# Engineering a minibinder against a phage DUF7352 protein

The target is a DUF7352 domain-containing protein from an unclassified member of the Caudoviricetes, the tailed phages. Its site combines exposed hydrophobic side chains with polar loops and the backbone of a strand.

Target sequence: MITIWKYTVPVTDSTGFIVKDAKLICVLSAALTPNTDPRKHEIDIWVVVDRSQITEPLTVPIEIRGTGNPLFEVGDFIGTVRDGDFLVWHVFTGADFKGWKVANYG

Starting minibinder, 71 residues: SPSNSAAFKRLEGLSDDELLQKFIQIIQELLGISDEEVKQKIRKAFLEKREELKDNLEGLFNYIFSYVINN

Folding the sequences together gives this model.
């Protein structure tokens, strides 16, 4: 069964999450995590998984860069999110984690 | 040239000292942290990049914020 899962990561240069109990098909998009504490800076990341295929746990590296910051050691682009009036985050997969943005339908 | 958002356009024209104090104020509010160590990190990052990013206030601010949260 193909479905969409969500992971939440802290805003930092390098972070990630682990996909288990399903096969990762692709990474979809990113958005700022809604939070009642405005001092928390977190990003939601949505992925497509196949729950009929159980694979070994897969670490998905995430790289986050602010506007104007140096851009190196990043993989595929996931999205850009606004974090209030002053911050904009550009979210990527890790440099060695490429080719996961294409849906496995073709 | 890169464009500044409305929030940063309101900071154009400040002296370096005024801009640094404003950045300190904003970052402390965003993080909920006001200790001297955070202020020193902000000052260090500001001085390192102010000239390089002199016309890109959004980039300068994002660099400083990232520096603080990663160090």
């Amino acid at each position: 069964m193909i479905t969409i899962w969500k992971y939440t990561v802290p805003v930092t240069d390098s972070t990630g999450f682990i996909v288990k109990d399903a096969k990762l098909i692709c990474v979809l998009s990113a958005a700022l995590t809604p939070n009642t504490d405005p001092r928390k800076h977190e990003i939601d990341i949505w992925v497509v998984v196949d729950r009929s295929q159980i694979t070994e746990p897969l670490t998905v590296p995430i790289e986050i860069r602010g506007t104007g910051n140096p851009l190196f050691e990043v993989g595929d682009f996931i999205g850009t999110v606004r974090d209030g009036d002053f911050l904009v985050w550009h979210v990527f997969t890790g440099a060695d984690f490429k080719g996961w943005k294409v849906a496995n339908y073709g | 040239s890169p464009s500044n958002s409305a929030a940063f356009k309101r900071l154009e024209g400040l002296s370096d000292d005024e801009l640094l104090q404003k950045f300190i104020q904003i970052i402390q509010e965003l993080l909920g942290i006001s200790d001297e160590e955070v202020k020193q990190k902000i000052r260090k990052a500001f001085l390192e990049k102010r000239e390089e990013l002199k016309d890109n206030l959004e980039g300068l601010f994002n660099y400083i914020f990232s520096y603080v949260i990663n160090n």

All structures and mutational effects described here come from computation, and none has been measured experimentally.

In the starting model, binder A7, F8, I26 and F61 gather around target F86, while binder L30 and F65 lie against target H41 and L87. The binder's fourth helix adds hydrogen bonds through N62, S66 and N70. Each step mutates the best binder so far, called the incumbent. Residues belong to the binder unless identified as the target's.

## Step 1

Mutating A to K at position 7, K to E at position 54 and N to D at position 70 is predicted to destabilize the complex. The variant cannot be placed reliably. In the incumbent, A7 touches target F86, K54 has no stable contact, and N70 hydrogen bonds to target T12 and D13. Aspartate lacks the amide's hydrogen bond donor and may repel target D13, although its effect is not isolated.

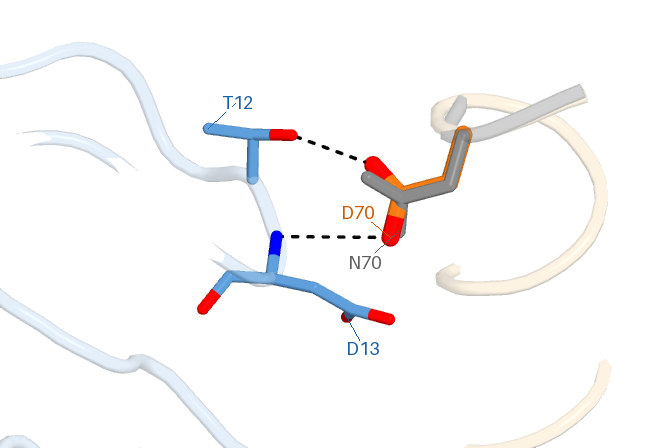
N to D at position 70 beside target T12 and D13, with the old side chain gray, the new one orange and target residues blue. Throughout, dashed lines are the polar contacts of just the one model drawn; the text goes by what most predictions agree on, which may be fewer bonds.

## Step 2

With E to K at position 29 and F to Y at position 65, the design scores below the incumbent. E29 only grazes target R39, whereas F65 rests against target H41, L87 and W89. A hydroxyl could be awkward in this largely nonpolar patch, but the variant's position is uncertain and the charge reversal may also matter.

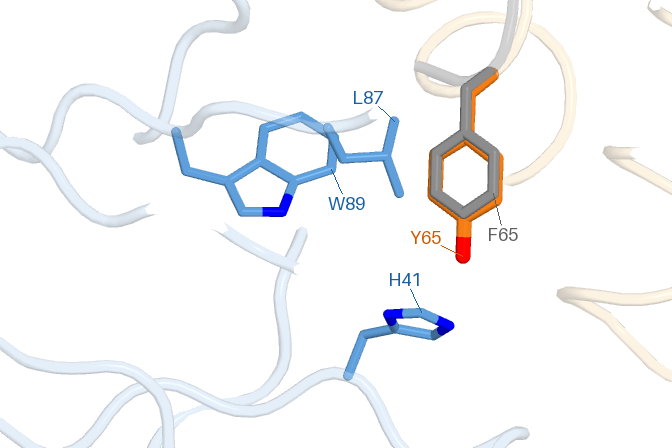
F to Y at position 65, with target H41, L87 and W89.

## Step 3

Changing N to P at position 62 and I to P at position 69 is predicted to weaken binding. N62 normally hydrogen bonds to the backbone of target F86 and V88, and I69 touches target V11. Proline cannot reproduce the amide's bonds, which may help explain why no dependable binding arrangement emerges.

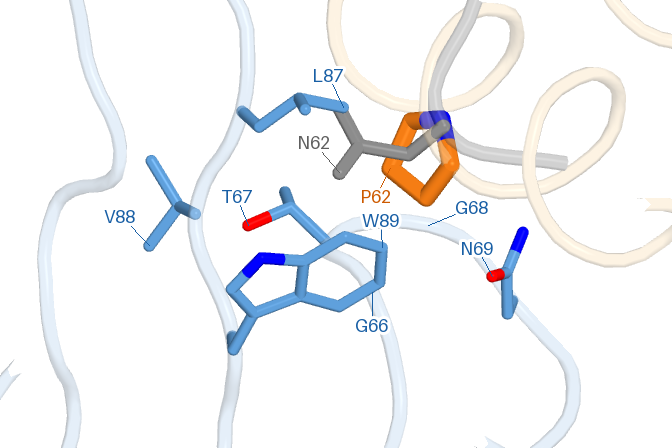
N to P at position 62, overlaid on the incumbent's pose near target G66, L87 and V88.

## Step 4

The combination of F to R at position 8, E to S at position 58 and N to R at position 62 underperforms in silico. Its docking is unresolved. E58 is marginal to the interface, but F8 meets target F86 and N62 fits against target G66 and L87. Long, charged arginines plausibly suit neither setting.

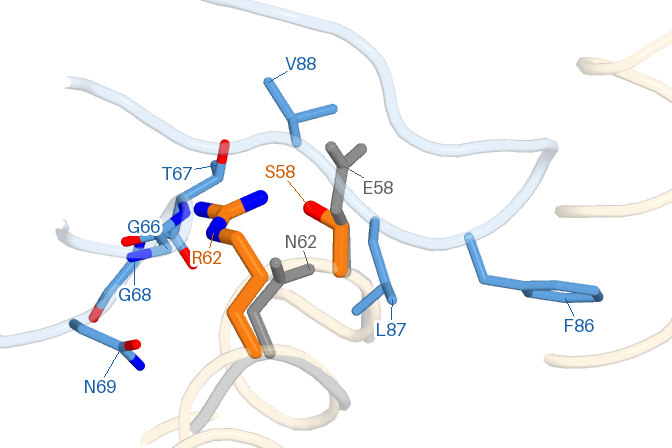
N to R at position 62 and E to S at position 58, overlaid on the incumbent's pose near target G66, T67 and V88.

## Step 5

A variant with F to L at position 8, E to D at position 58 and F to M at position 65 is predicted to bind worse. It has no well-defined placement. Leucine and methionine remain hydrophobic, so flat rings may matter against target F86 and W89, though the shorter acid at position 58 could contribute.

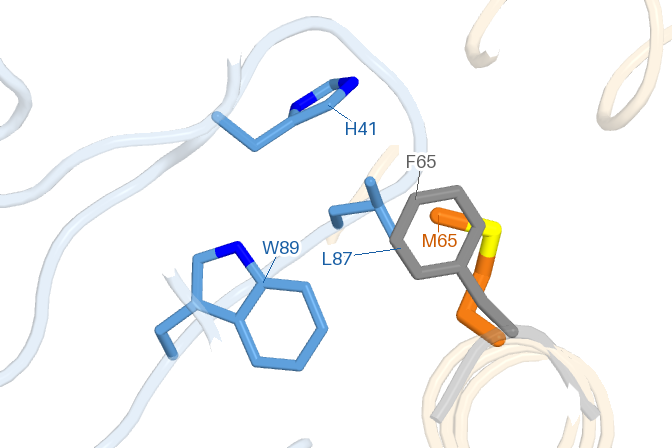
F to M at position 65, with target H41, L87 and W89.

## Step 6

Together, N to S at position 4, A to K at position 7 and N to Q at position 70 score below the incumbent. The new contacts cannot be assigned. N4 has no lasting partner to lose, but lysine puts charge where alanine meets target F86, and glutamine's extra methylene may misalign the amide with target T12 and D13.

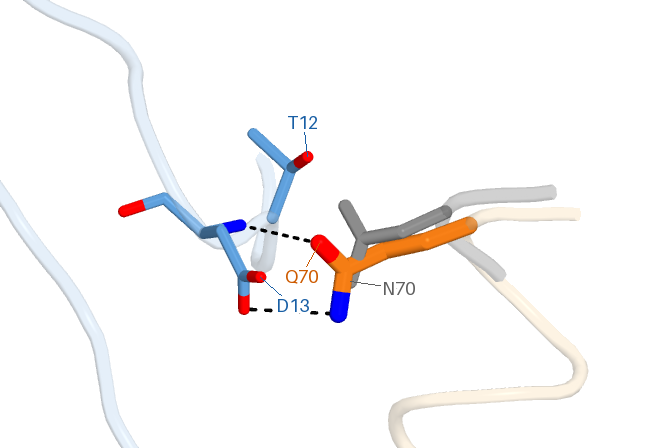
N to Q at position 70, with target T12 and D13.

## Step 7

Mutating F to Y at position 61 and F to L at position 65 is predicted to destabilize the complex. Both original rings touch target L87, and the variant finds no convincing fit. Added polarity at one position or reduced surface at the other could disturb this hydrophobic cluster.

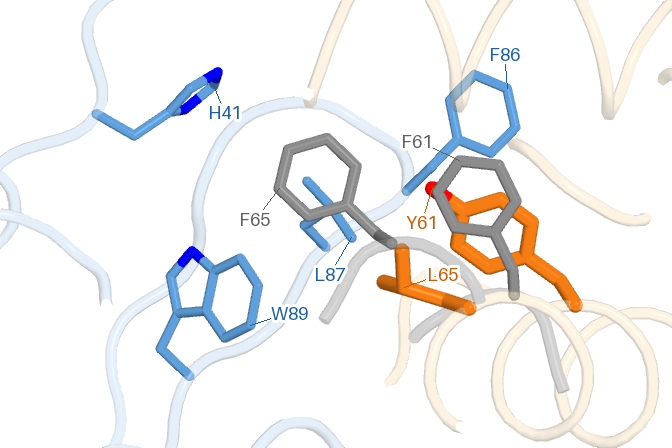
F to L at position 65 and F to Y at position 61, with target H41, F86, L87 and W89.

## Step 8

With E to Y at position 58, N to L at position 62 and S to N at position 66, the design underperforms in silico. Its orientation is uncertain. Leucine is close to asparagine in size but cannot supply N62's bonds to the target backbone. The bond from S66 to target N69 may suffer too.

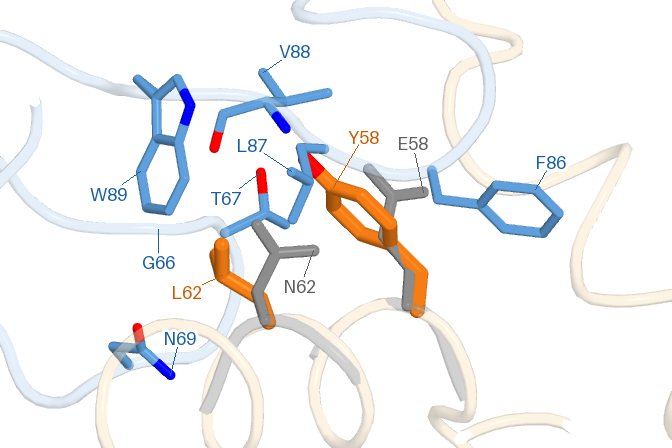
N to L at position 62 and E to Y at position 58, overlaid on the incumbent's pose near target T67, F86 and V88.

## Step 9

Changing L to K at position 30, F to P at position 61 and I to M at position 69 scores about level with the incumbent, which stays. K30 preserves leucine's contacts with target H41 and L87 and adds a salt bridge to target D83. P61 still touches target F86 but loses target L87, and M69 leaves target V11. N62, S66 and N70 also lose hydrogen bonds, so gains and losses may cancel.

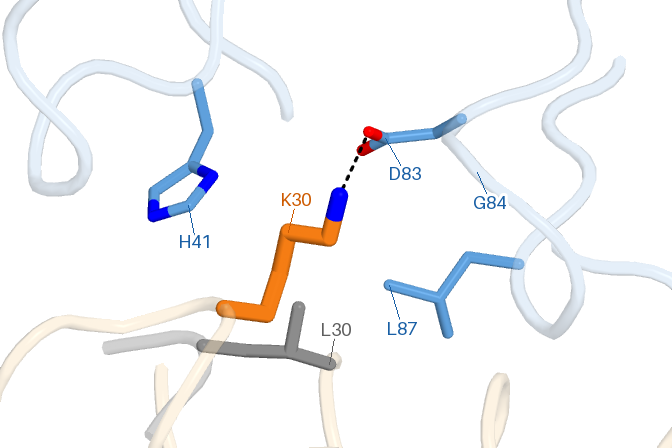
L to K at position 30, with target H41, D83, G84 and L87.

## Step 10

Pairing G to Y at position 59 with F to Y at position 65 leaves predicted binding about unchanged, and the incumbent remains. G59 skims target T67, G68 and N69. A tyrosine there might offset a cost at position 65, or Y65 might be tolerable despite step 2. The modelled complex is too uncertain to decide.

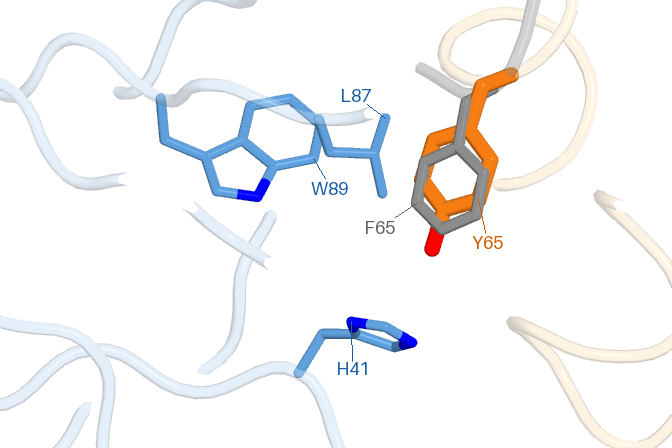
F to Y at position 65, beside target H41, L87 and W89.

## Step 11

Mutating A to P at position 6 and L to Y at position 31 is predicted to stabilize the complex, and both mutations carry forward. Position 6 still has no persistent target contact, and Y31, like leucine, only brushes target R39. Elsewhere, E58 gains a hydrogen bond to target T67, suggesting an indirect benefit through the binder's seating.

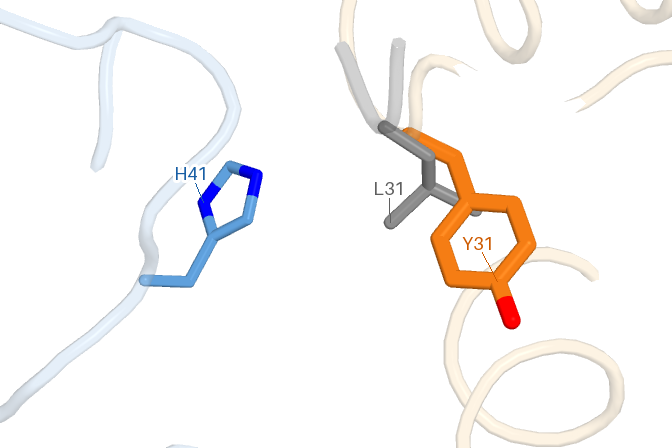
L to Y at position 31, with target H41.

## Step 12

With K to R at position 9, R to E at position 10 and I to P at position 64, the design scores far below the incumbent. It cannot be docked with confidence. None of the original residues steadily touches the target, so the contacts do not explain the loss.

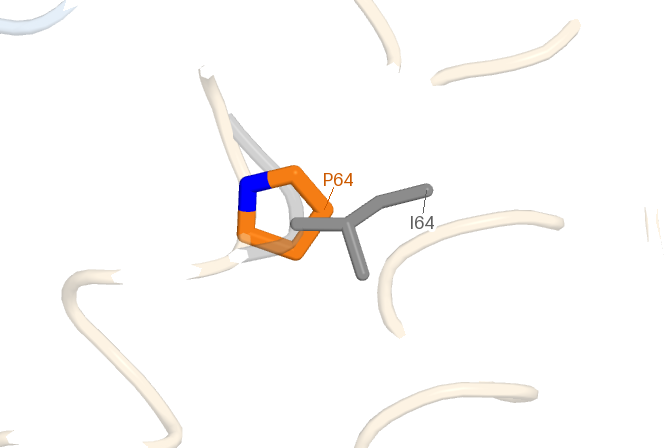
I to P at position 64, overlaid on the incumbent's pose, with no target residue close enough to draw.

## Step 13

A variant with F to L at position 61, N to F at position 62 and N to R at position 70 is predicted to bind far worse. No reliable arrangement is found. It removes a ring from target F86 and L87 and replaces both hydrogen bonding amides with bulky groups, probably disrupting packing and polar recognition together.

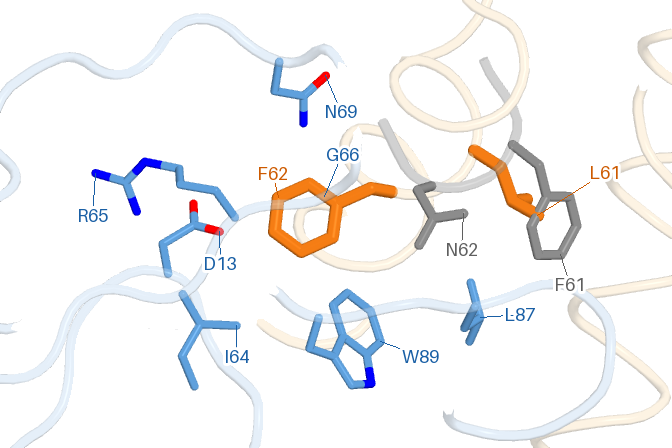
N to F at position 62 and F to L at position 61, with target G66, N69, L87 and W89.

## Step 14

The combination of L to F at position 11, Q to E at position 28 and I to P at position 64 far outperforms the incumbent in silico and replaces it. F11 now lightly touches target F86, while positions 28 and 64 remain outside the interface. L30 shifts from target L87 to target F86, and Y31 meets target H41 and hydrogen bonds to the backbone of target D83. L30 loses its bond to target H41, as does N62 to target F86.

A fuller enclosure of target F86 may help, but no mutation can be credited alone. Since P64 also appears in step 12, its presence evidently does not decide the outcome by itself.

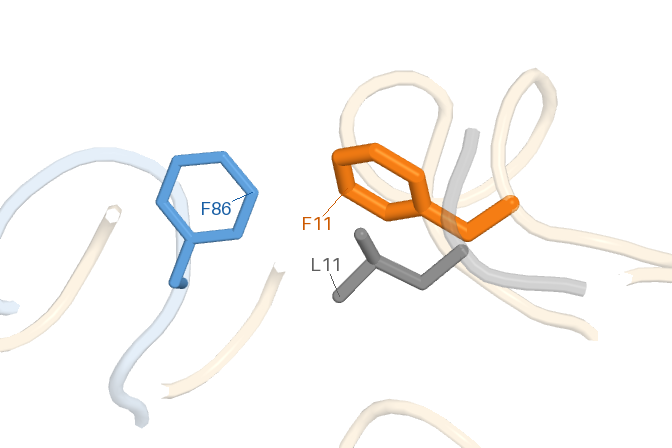
L to F at position 11, with target F86.

## Step 15

Changing I to S at position 33, A to G at position 45 and L to K at position 47 is predicted to improve binding, giving a new incumbent. None of these positions holds a target contact before or after. L30 regains its backbone bond to target H41 and leaves target F86, I69 meets target T12, and Y31 loses its recent contacts. The effect appears indirect, and these exchanges do not clearly explain it.

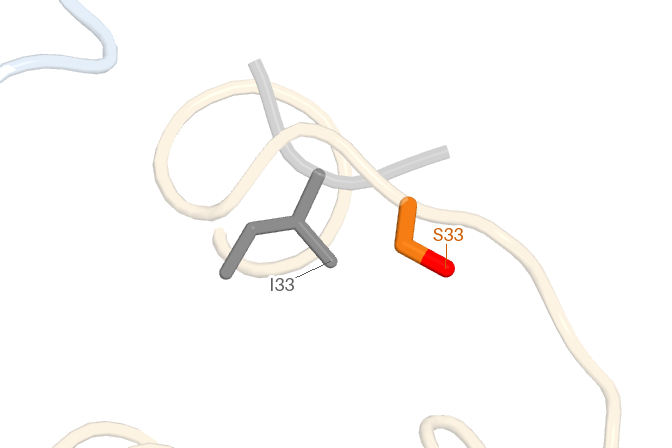
I to S at position 33, with no target residue close enough to draw.

## Step 16

Together, A to S at position 7, F to Y at position 8 and F to M at position 61 score far below the incumbent. All three original residues touch target F86, and the variant has no trustworthy placement. Adding hydroxyls while removing a ring probably makes this pocket less suited to a nonpolar partner.

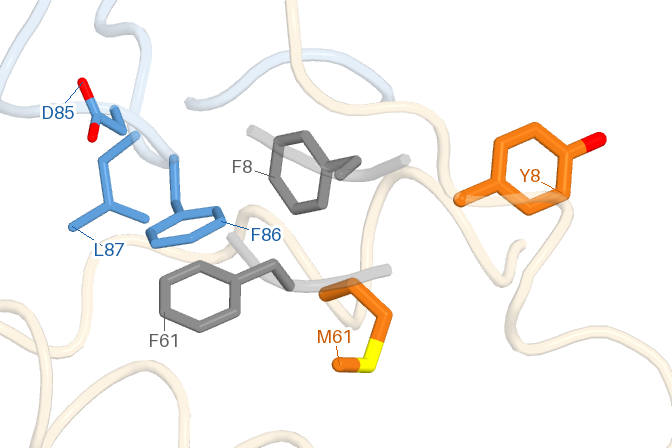
F to M at position 61 and F to Y at position 8, with target D85, F86 and L87.

## Step 17

Mutating Y to I at position 63 and N to R at position 70 is predicted to destabilize the complex greatly. The variant's geometry is unresolved. Isoleucine may fail to cover target N69 and P70 as Y63 does. Arginine could attract target D13, but is probably too long to reproduce N70's hydrogen bonds.

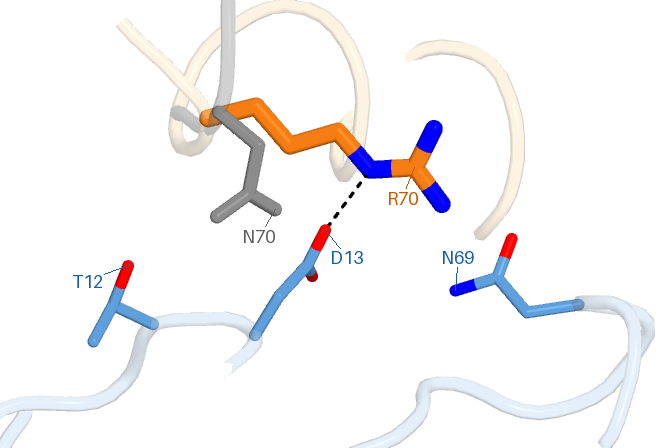
N to R at position 70, with target T12, D13 and N69.

## Step 18

With L to M at position 30, Y to L at position 31 and L to T at position 53, the design underperforms in silico and is not kept. M30 retains leucine's contacts, and position 31 still grazes target R39. T53, however, loses target G68, while Y63 leaves target N69 and P70 and I69 leaves target T12. New hydrogen bonds from K49 to target G68 and from S66 to target N69 apparently do not repay the lost packing.

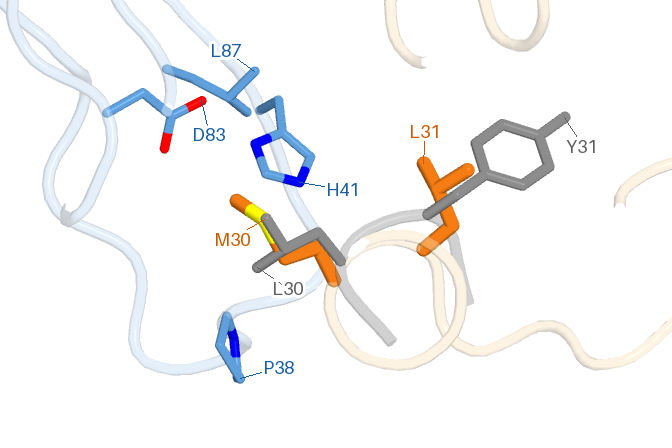
L to M at position 30 and Y to L at position 31, with target P38, H41, D83 and L87.

## The final design and what the target wants

The best design comes from step 15 and includes the mutations of steps 11 and 14. It is predicted to bind far better than the start, with a confidently modelled interface.

Final sequence: SPSNSPAFKRFEGLSDDELLQKFIQIIEELYGSSDEEVKQKIRKGFKEKREELKDNLEGLFNYPFSYVINN

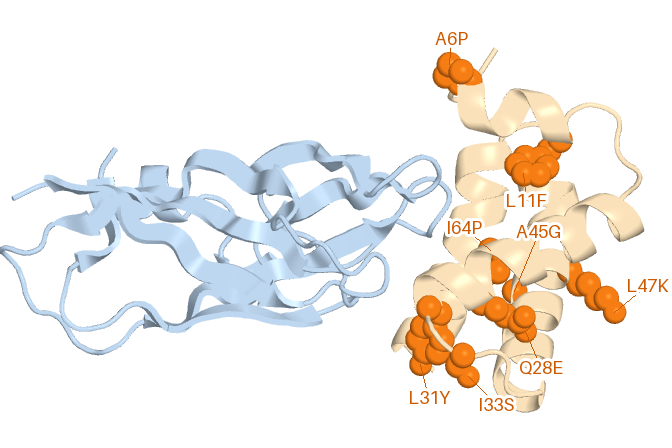
The final complex, with the target pale blue, the binder pale orange and side chains that differ from the start as orange spheres.

The predictions favor a nonpolar pocket around target F86, built from small A7, aliphatic I26 and aromatic F8, F11 and F61. Next to it, F65 covers target H41, L87 and W89. Position 30 appears to need a hydrocarbon stretch that reaches target L87, with its backbone bonded to target H41.

For polar recognition, they favor short, neutral amides: N62 for target N69 and the backbone of target V88, and N70 for target T12 and D13. At the rim, S5 and E58 hydrogen bond to target R82 and T67 respectively, while the larger L53 and Y63 cover the target loop from G68 to P70.

Because every step combines mutations, these preferences are inferences. They argue against charges or hydroxyls in the pocket for target F86, against shrinking the interface rings, and against replacing N62 or N70. The predicted gains come from preserving these central side chains while changing positions that have little or no direct contact with the target.